Side chain choices in a minibinder against a bacterial rhodanese domain-containing protein

A phenylalanine on one of the target's helices stood out at this site, with side chains from the binder's first and third helices gathered around it. The target was a bacterial rhodanese domain-containing protein, and the binder a 91-residue minibinder. All structures and binding outcomes here were computed, and none was measured.

Target sequence: MNKGASPVIGEVNPSDAWKILSEDADARLIDVRTSAEWGFVGVPDLTGLGHSLVCVEWAGFPGMSKNARFAAEVEEALAGHIPSKFLFLCRSGARSLSAAALVLDHFAQKGIEVECLNVAEGFEGDLDGQKHRGTTNGWKSRGLAWRQS

Starting binder sequence: SEEEKEREELIKKLKEFFKETIIYLRKFYSDEEIEKMVEDNLSLPEYDKRGGDDPTAKGYLAYAISIAVNRFLQFGFTKEEIKKLREEILQ

Co-folded model of the target and the binder:
């Protein structure tokens, strides 16, 4: 177990993730939520930074089976250019941590060194006292750009 | 208008998502339990903050109800209209 040493997966909050993306044109944000979340909750809006969001489901609705092709789909979305730094985002940080670890291992097995960061708090963050998300922590709560269709 | 057509299409997709969610929930819950989930607006999945695997299918389906109900409300649906949609699905 990682006892406070440098974990294989780094962690940043959404504001730090935004700063990293704004300062590093090579870094990529990978949103690993379901398509229903993208369609009905909303997505980060990276257009002001000149980035495009990479969207690959970690697990599929309705059964929430792990996506057996997750790493392959992430790599396909990169279109032949593997960034040195990946940031992974989900609802509140759990799915994205798993996704980050899998991608790191995927490229390590290919002899490719990458940095993988989990975006803590996620897009919607934790429930508030009224059982609503988006007000306690997370991308939306921090006032970062996002859009809803 | 084009904007009105886009809204109508999104509502159609949201209704399909809600229906899929309820039908799949029937594999695990009684219709009465599903009714309570919709009425509570939130039958919250257990939240795993320790960085484990994805939420269980059961947990995600409860979250899916809240996604649908919240988005219906944002589109201007009333609670009564949402209950009627649930009733039509459950018969």
């Amino acid at each position: 177990m990682n006892k406070g040493a440098s974990p294989v997966i780094g962690e940043v909050n959404p504001s730090d993730a935004w700063k990293i993306l704004s300062e590093d044109a090579d870094a990529r944000l990978i949103d690993v939520r379901t398509s229903a979340e993208w369609g009905f909750v909303g997505v980060p809006d990276l257009t002001g930074l000149g980035h495009s969001l990479v969207c690959v489901e970690w697990a599929g609705f309705p059964g929430m089976s792990k996506n057996a092709r997750f790493a392959a789909e992430v790599e396909e979305a990169l279109a032949g250019h593997i960034p040195s730094k990946f940031l992974f985002l989900c609802r509140s940080g759990a799915r994205s941590l798993s996704a980050a670890a899998l991608v790191l291992d995927h490229f390590a097995q290919k002899g490719i060194e990458v940095e993988c960061l989990n975006v803590a708090e996620g897009f919607e963050g934790d429930l508030d006292g009224q059982k609503h998300r988006g007000t306690t922590n997370g991308w939306k709560s921090r006032g970062l750009a996002w859009r809803q269709s | 208008s084009e904007e009105e057509k886009e809204r109508e299409e999104l509502i159609k997709k949201l209704k399909e998502f809600f229906k899929e969610t309820i039908i799949y929930l029937r594999k695990f819950y009684s219709d009465e339990e599903i009714e309570k989930m919709v009425e509570d607006n939130l039958s919250l999945p257990e939240y795993d903050k320790r960085g484990g695997d994805d939420p269980t299918a059961k947990g995600y389906l409860a979250y899916a109800i809240s996604i649908a109900v919240n988005r219906f409300l944002q589109f201007g649906f009333t609670k009564e209209e949402i209950k009627k949609l649930r009733e039509e699905i459950l018969q």

That phenylalanine was target F40. Substitutions always refer to the binder, and each mutant was compared with the parent sequence, meaning the best design up to that point.

Applied to the starting sequence, L10A+Y60I strongly disfavored predicted binding. In helix 3, binder Y60 had hydrogen-bonded to target T34 and packed against T34, F61 and M64. Isoleucine, shorter and without a hydroxyl, kept only M64. In helix 1, alanine hardly reached target F40, where leucine had rested, and the binder shifted. Either loss could have mattered.

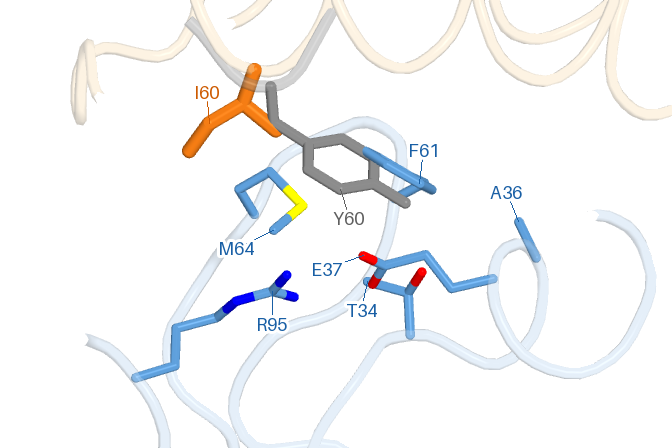
Y60I near target T34, F61 and M64, with the old side chain gray, the new one orange and target residues blue. Only one of the repeated predictions is pictured each time, with dashes for its possible hydrogen bonds; the description keeps to bonds found in a majority of the models.

F17W+G52N, compared with the parent sequence, was predicted to reduce affinity. Tryptophan in helix 1 retained phenylalanine's contacts with target A36, F40 and F61, while loop position 52 lost its faint touch on target A94. Binder Y60 also came away from target T34, so the larger ring may have disturbed nearby packing, though it was not tested alone.

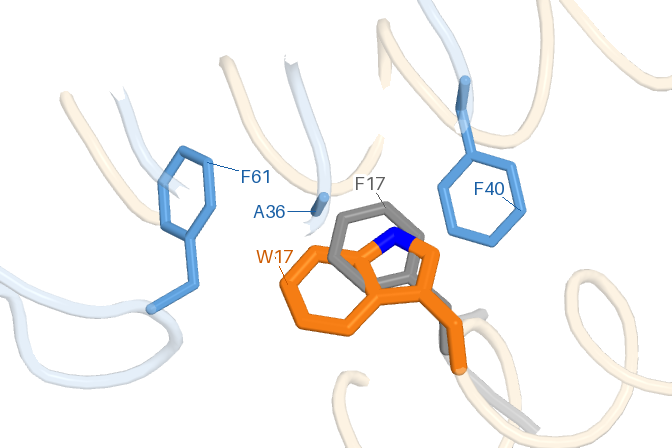
F17W beside target A36, F40 and F61.

With L14R+Y24Q, the modelled complex formed far less readily. These helix 1 positions had covered target F40 and target P62 and G63, respectively. No reliable pose emerged, so it is only an inference that polar replacements suited those largely nonpolar surfaces poorly.

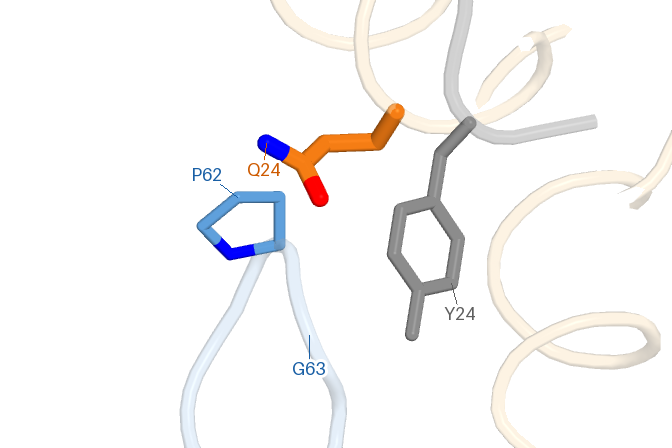
Y24Q with target P62 and G63.

Introducing E20R+Y63F strongly disfavored computed binding and left the binder's placement uncertain. Binder E20, in helix 1, had leaned on target F61, and binder Y63, in helix 3, had hydrogen-bonded to target E37 and E124. Phenylalanine lacks the hydroxyl for those bonds, a plausible cost, but the charge reversal at 20 could also have contributed.

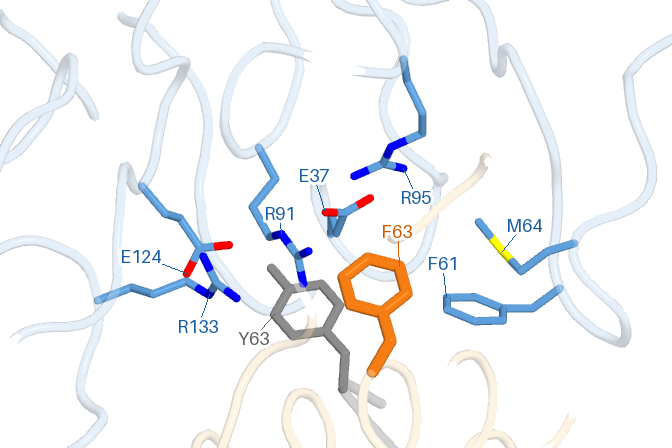
Y63F among target E37, R91 and E124.

Y63N+R71K was predicted to reduce affinity greatly, again without a dependable pose. Asparagine was probably too short to replace tyrosine between the target glutamates. Binder R71, in helix 3, had lain against target F40 and Q148 and bonded to the backbone of target S149, and lysine kept its charge but not its flat guanidinium group.

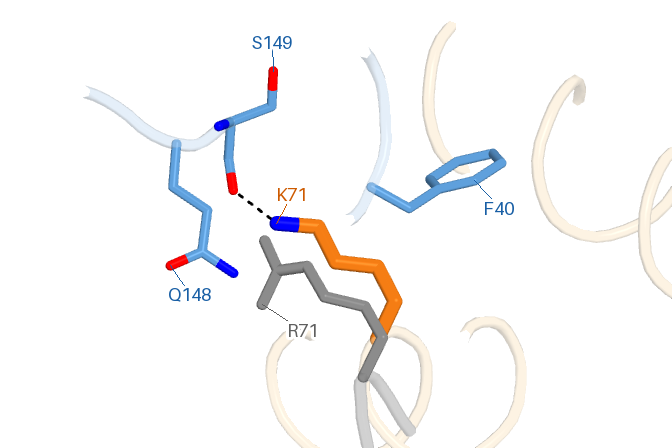
R71K near target F40, Q148 and S149.

Upon G52W+Y60V, the complex formed much less readily in the prediction. The loop tryptophan found target M64, R91 and R95, but valine gave up target T34 and the binder moved. Both replacements of binder Y60 thus accompanied a shifted pose and a large loss, although neither came alone.

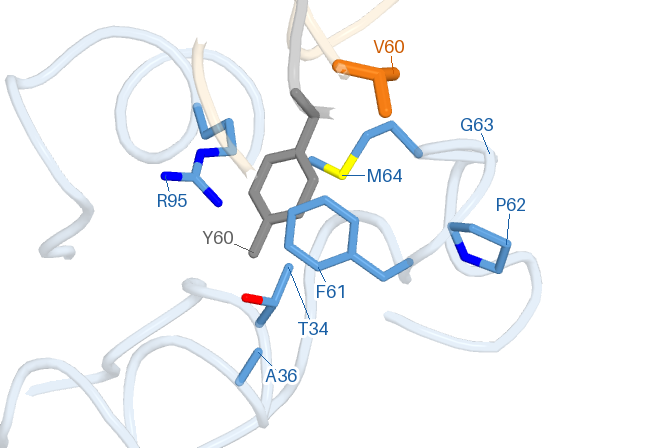
Y60V near target T34, F61 and M64.

Applied to the parent sequence, L44N was about neutral for predicted binding. This loop position exchanged packing on target K131 for packing and a hydrogen bond with target H132, apparently an even trade. The parent sequence stayed unchanged.

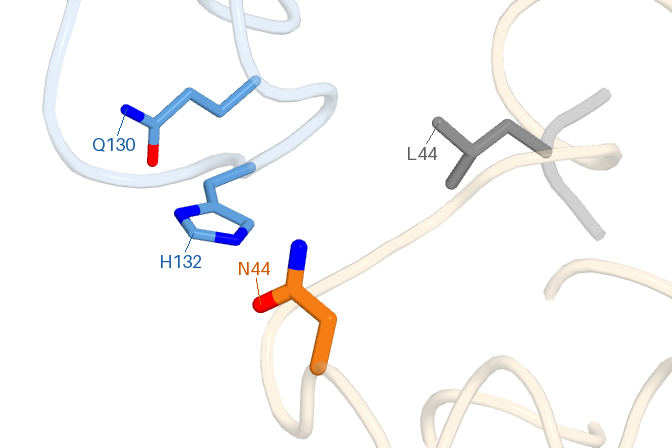
L44N near target Q130 and H132, with the old binder overlaid on the new pose.

E46G+R50S was predicted to enhance affinity and was carried forward. Neither original loop residue had a stable target contact. Serine now hydrogen-bonded to target R133, while glycine only brushed target K131 and H132. Their neighbors engaged too: the backbone of binder P45 bonded to target H132, and binder Y47 and D48 settled against target K131 and L127, respectively. Glycine's flexibility, or removing a positive charge near target R133, may have let the loop fit better.

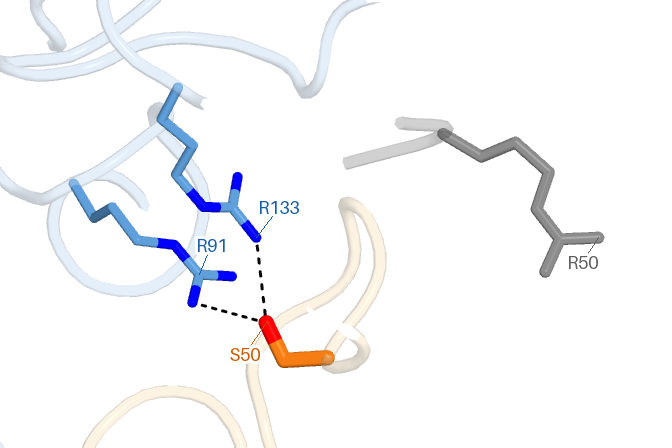
R50S near target R91 and R133, with the old binder overlaid on the new pose.

With K13I+D48W, the modelled complex formed less readily. Isoleucine in helix 1 made fuller contact with target F40. In the loop, tryptophan preserved the backbone hydrogen bond to target K131 but gave up aspartate's salt bridge to target R133, and binder S50 lost its bond there too. The added packing seemingly could not repay those polar losses.

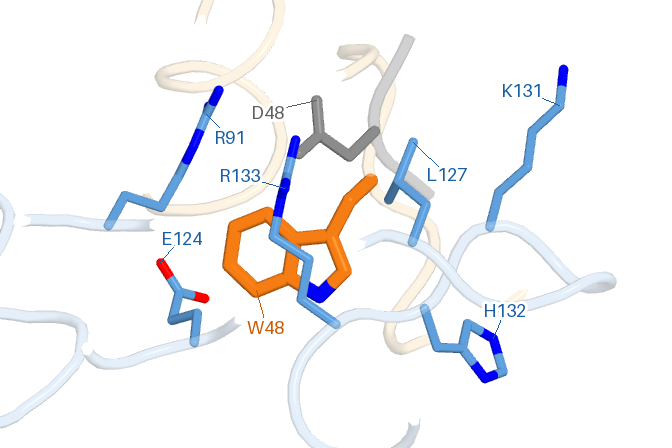
D48W beside target L127, K131, H132 and R133.

On its own, Y63E strongly disfavored predicted binding. Glutamate made salt bridges to target R91 and R133, but put a negative charge beside target E37 and E124, the tyrosine's former hydrogen-bond partners. Repulsion and loss of the ring probably outweighed the new pairings.

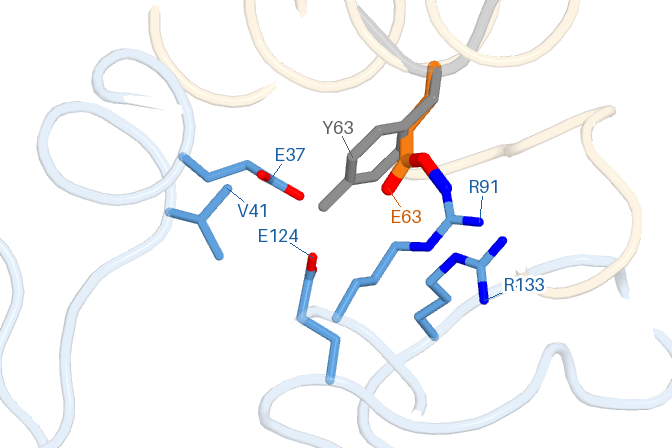
Y63E among target E37, R91, E124 and R133.

F17M+E20D, compared with the parent sequence, was predicted to reduce affinity sharply. Methionine still touched target F40 and F61 but no longer A36, and the shorter aspartate kept target F61 while losing P62. Both substitutions trimmed helix 1 packing, so this pair alone could not assign the cost.

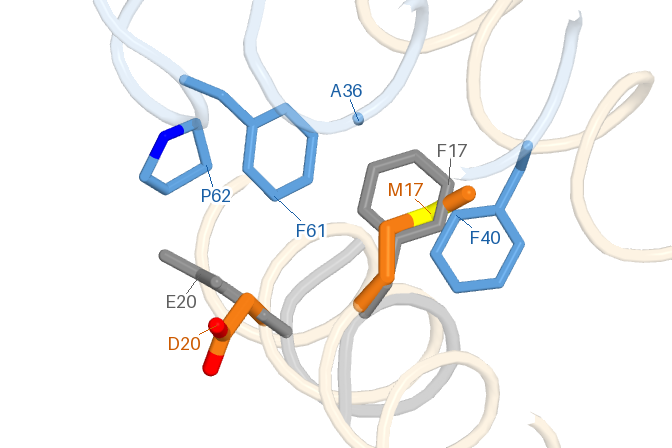
F17M+E20D with target A36, F40, F61 and P62.

Upon E20D alone, the modelled complex formed about as readily, and the substitution was not kept. Contact with target P62 again disappeared, evidently at little cost. That pointed to F17M as the main liability in the preceding mutant, and suggested that position 17 needed a flat ring more than a flexible hydrophobic chain.

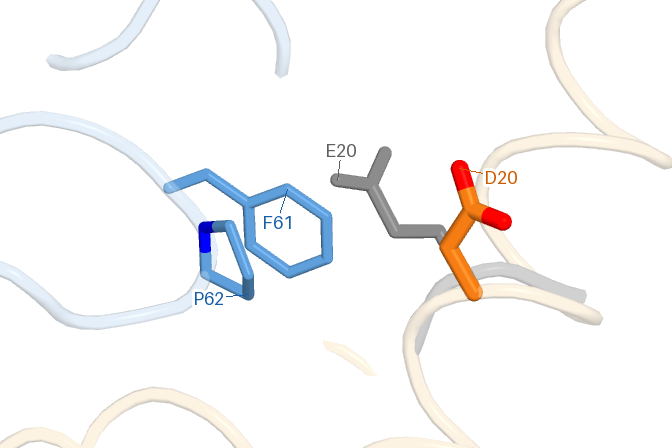
E20D beside target F61 and P62.

Applied to the parent sequence that now held E46G+R50S, L44N favored predicted binding and was retained. Here leucine only grazed target H132, whereas asparagine hydrogen-bonded to it. The same substitution had been neutral earlier, perhaps because leucine then had packing on target K131 to lose. A substitution's value can depend on its neighbors.

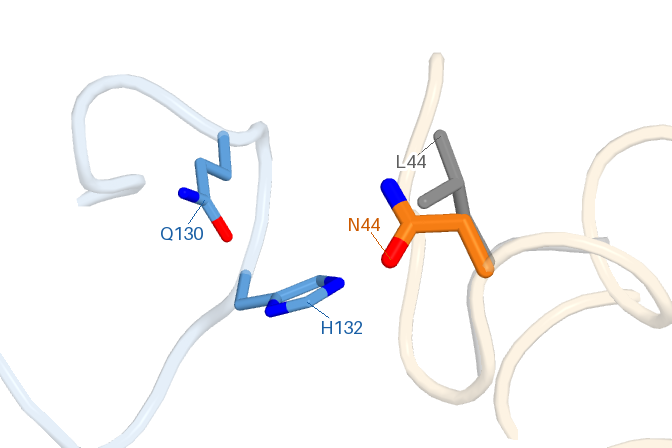
L44N beside target Q130 and H132.

Y24A+A62E was predicted to enhance affinity and joined the parent sequence. Alanine kept target P62 but let go of G63, and binder T21 gained contact with target F61. The new glutamate in helix 3 had no lasting target contact. A smaller residue at 24 may have let helix 1 settle, but the contacts did not clearly explain the gain or show which substitution supplied it.

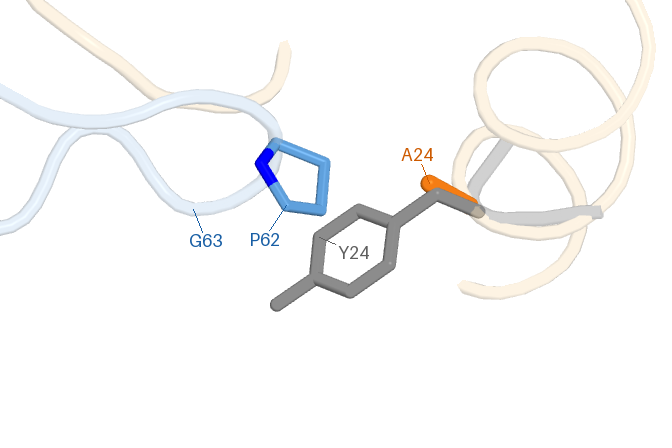
Y24A beside target P62 and G63.

With D48R+I67W, the computed complex formed far less readily. Arginine replaced the loop's salt bridge to target R133 with a like charge. In helix 3, isoleucine had covered target F40 and V41, whereas tryptophan lay against E37 and V41, and binder L10 also left target F40. Charge and bulk were both plausible causes.

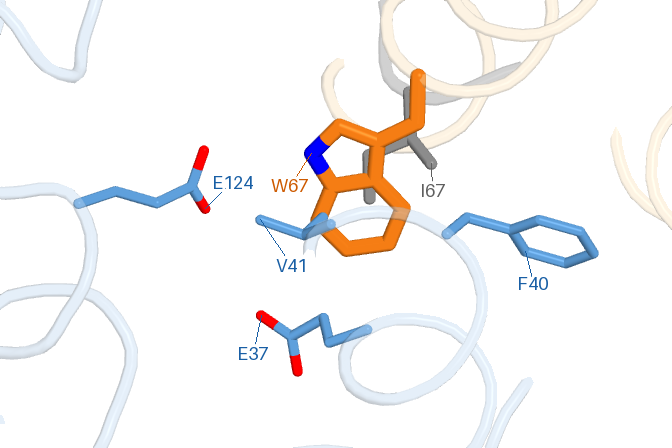
I67W among target E37, F40 and V41.

Introducing G52E+A57V was roughly neutral for predicted binding, and neither substitution was adopted. Glycine's backbone had hydrogen-bonded to target R91 and R133, which glutamate only skimmed. Valine in helix 3 maintained alanine's contact with target G63. The contacts left it unclear why losing those bonds cost so little.

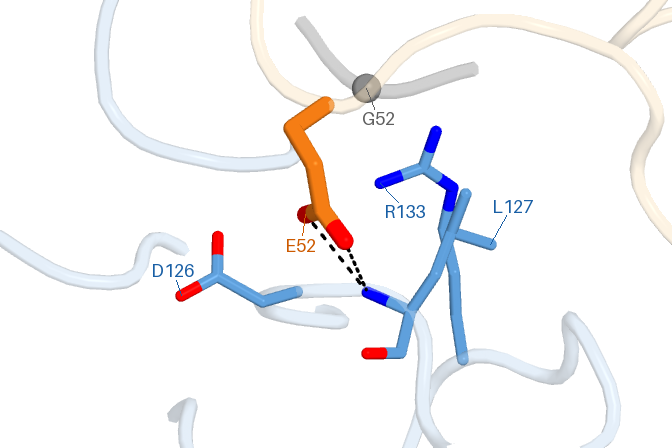
G52E near target D126, L127 and R133.

L14F, compared with the parent sequence, was predicted to reduce affinity greatly. The ring reached target G39 as well as F40, and some contacts appeared elsewhere, but binder L10, T21 and S50 lost their hold on target F40, F61 and R133, respectively. The extra bulk probably unsettled a surface that leucine already fitted.

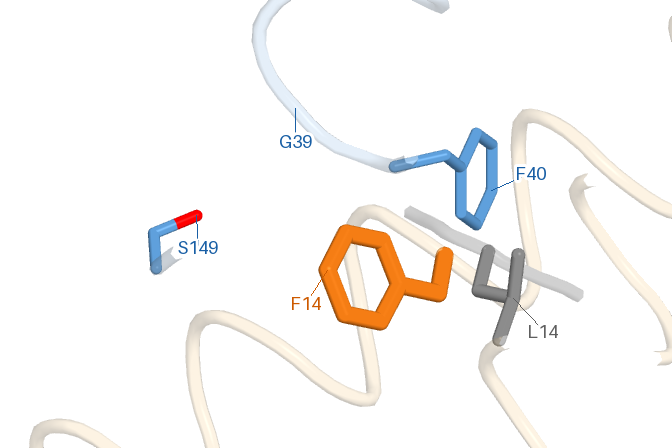
L14F beside target G39, F40 and S149.

The best design overall carried Y24A+L44N+E46G+R50S+A62E. It ranked far above the start in predicted binding, with a confidently modelled interface.

Best binder sequence: SEEEKEREELIKKLKEFFKETIIALRKFYSDEEIEKMVEDNLSNPGYDKSGGDDPTAKGYLEYAISIAVNRFLQFGFTKEEIKKLREEILQ

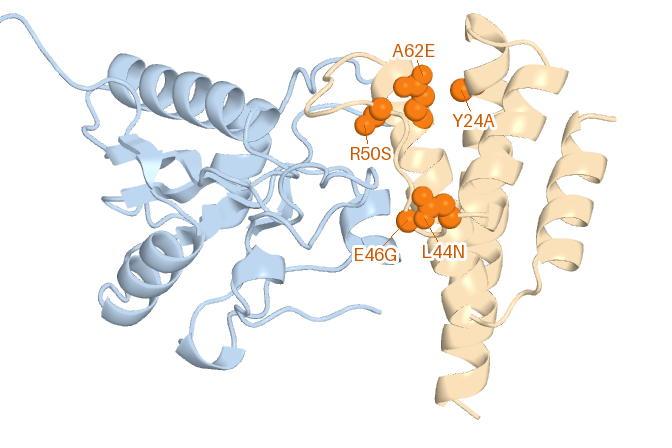
The whole final complex, with the target pale blue, the binder pale orange and side chains that differ from the start as orange spheres.

For this target, the predictions favored closely fitted hydrophobic side chains around target F40 and F61, supplied by binder L10, L14, F17 and I67. They favored tyrosines at binder 60 and 63, combining ring packing with hydrogen bonds to target T34, E37 and E124, while binder R71 and Q74 met target Q148 and S149. Facing target H132 and R133, they favored a loop with small or polar residues, namely binder N44, G46 and S50, plus a negative charge at 48. Alanine sufficed at binder 24, at least alongside E62.

The clearest things to avoid in these predictions were an acid at binder 63, a bulky ring at 14 and probably methionine at 17. Paired substitutions also argued, less directly, against shortening Y60, enlarging F17 or I67, putting a charge at 14, or removing the acid at 48.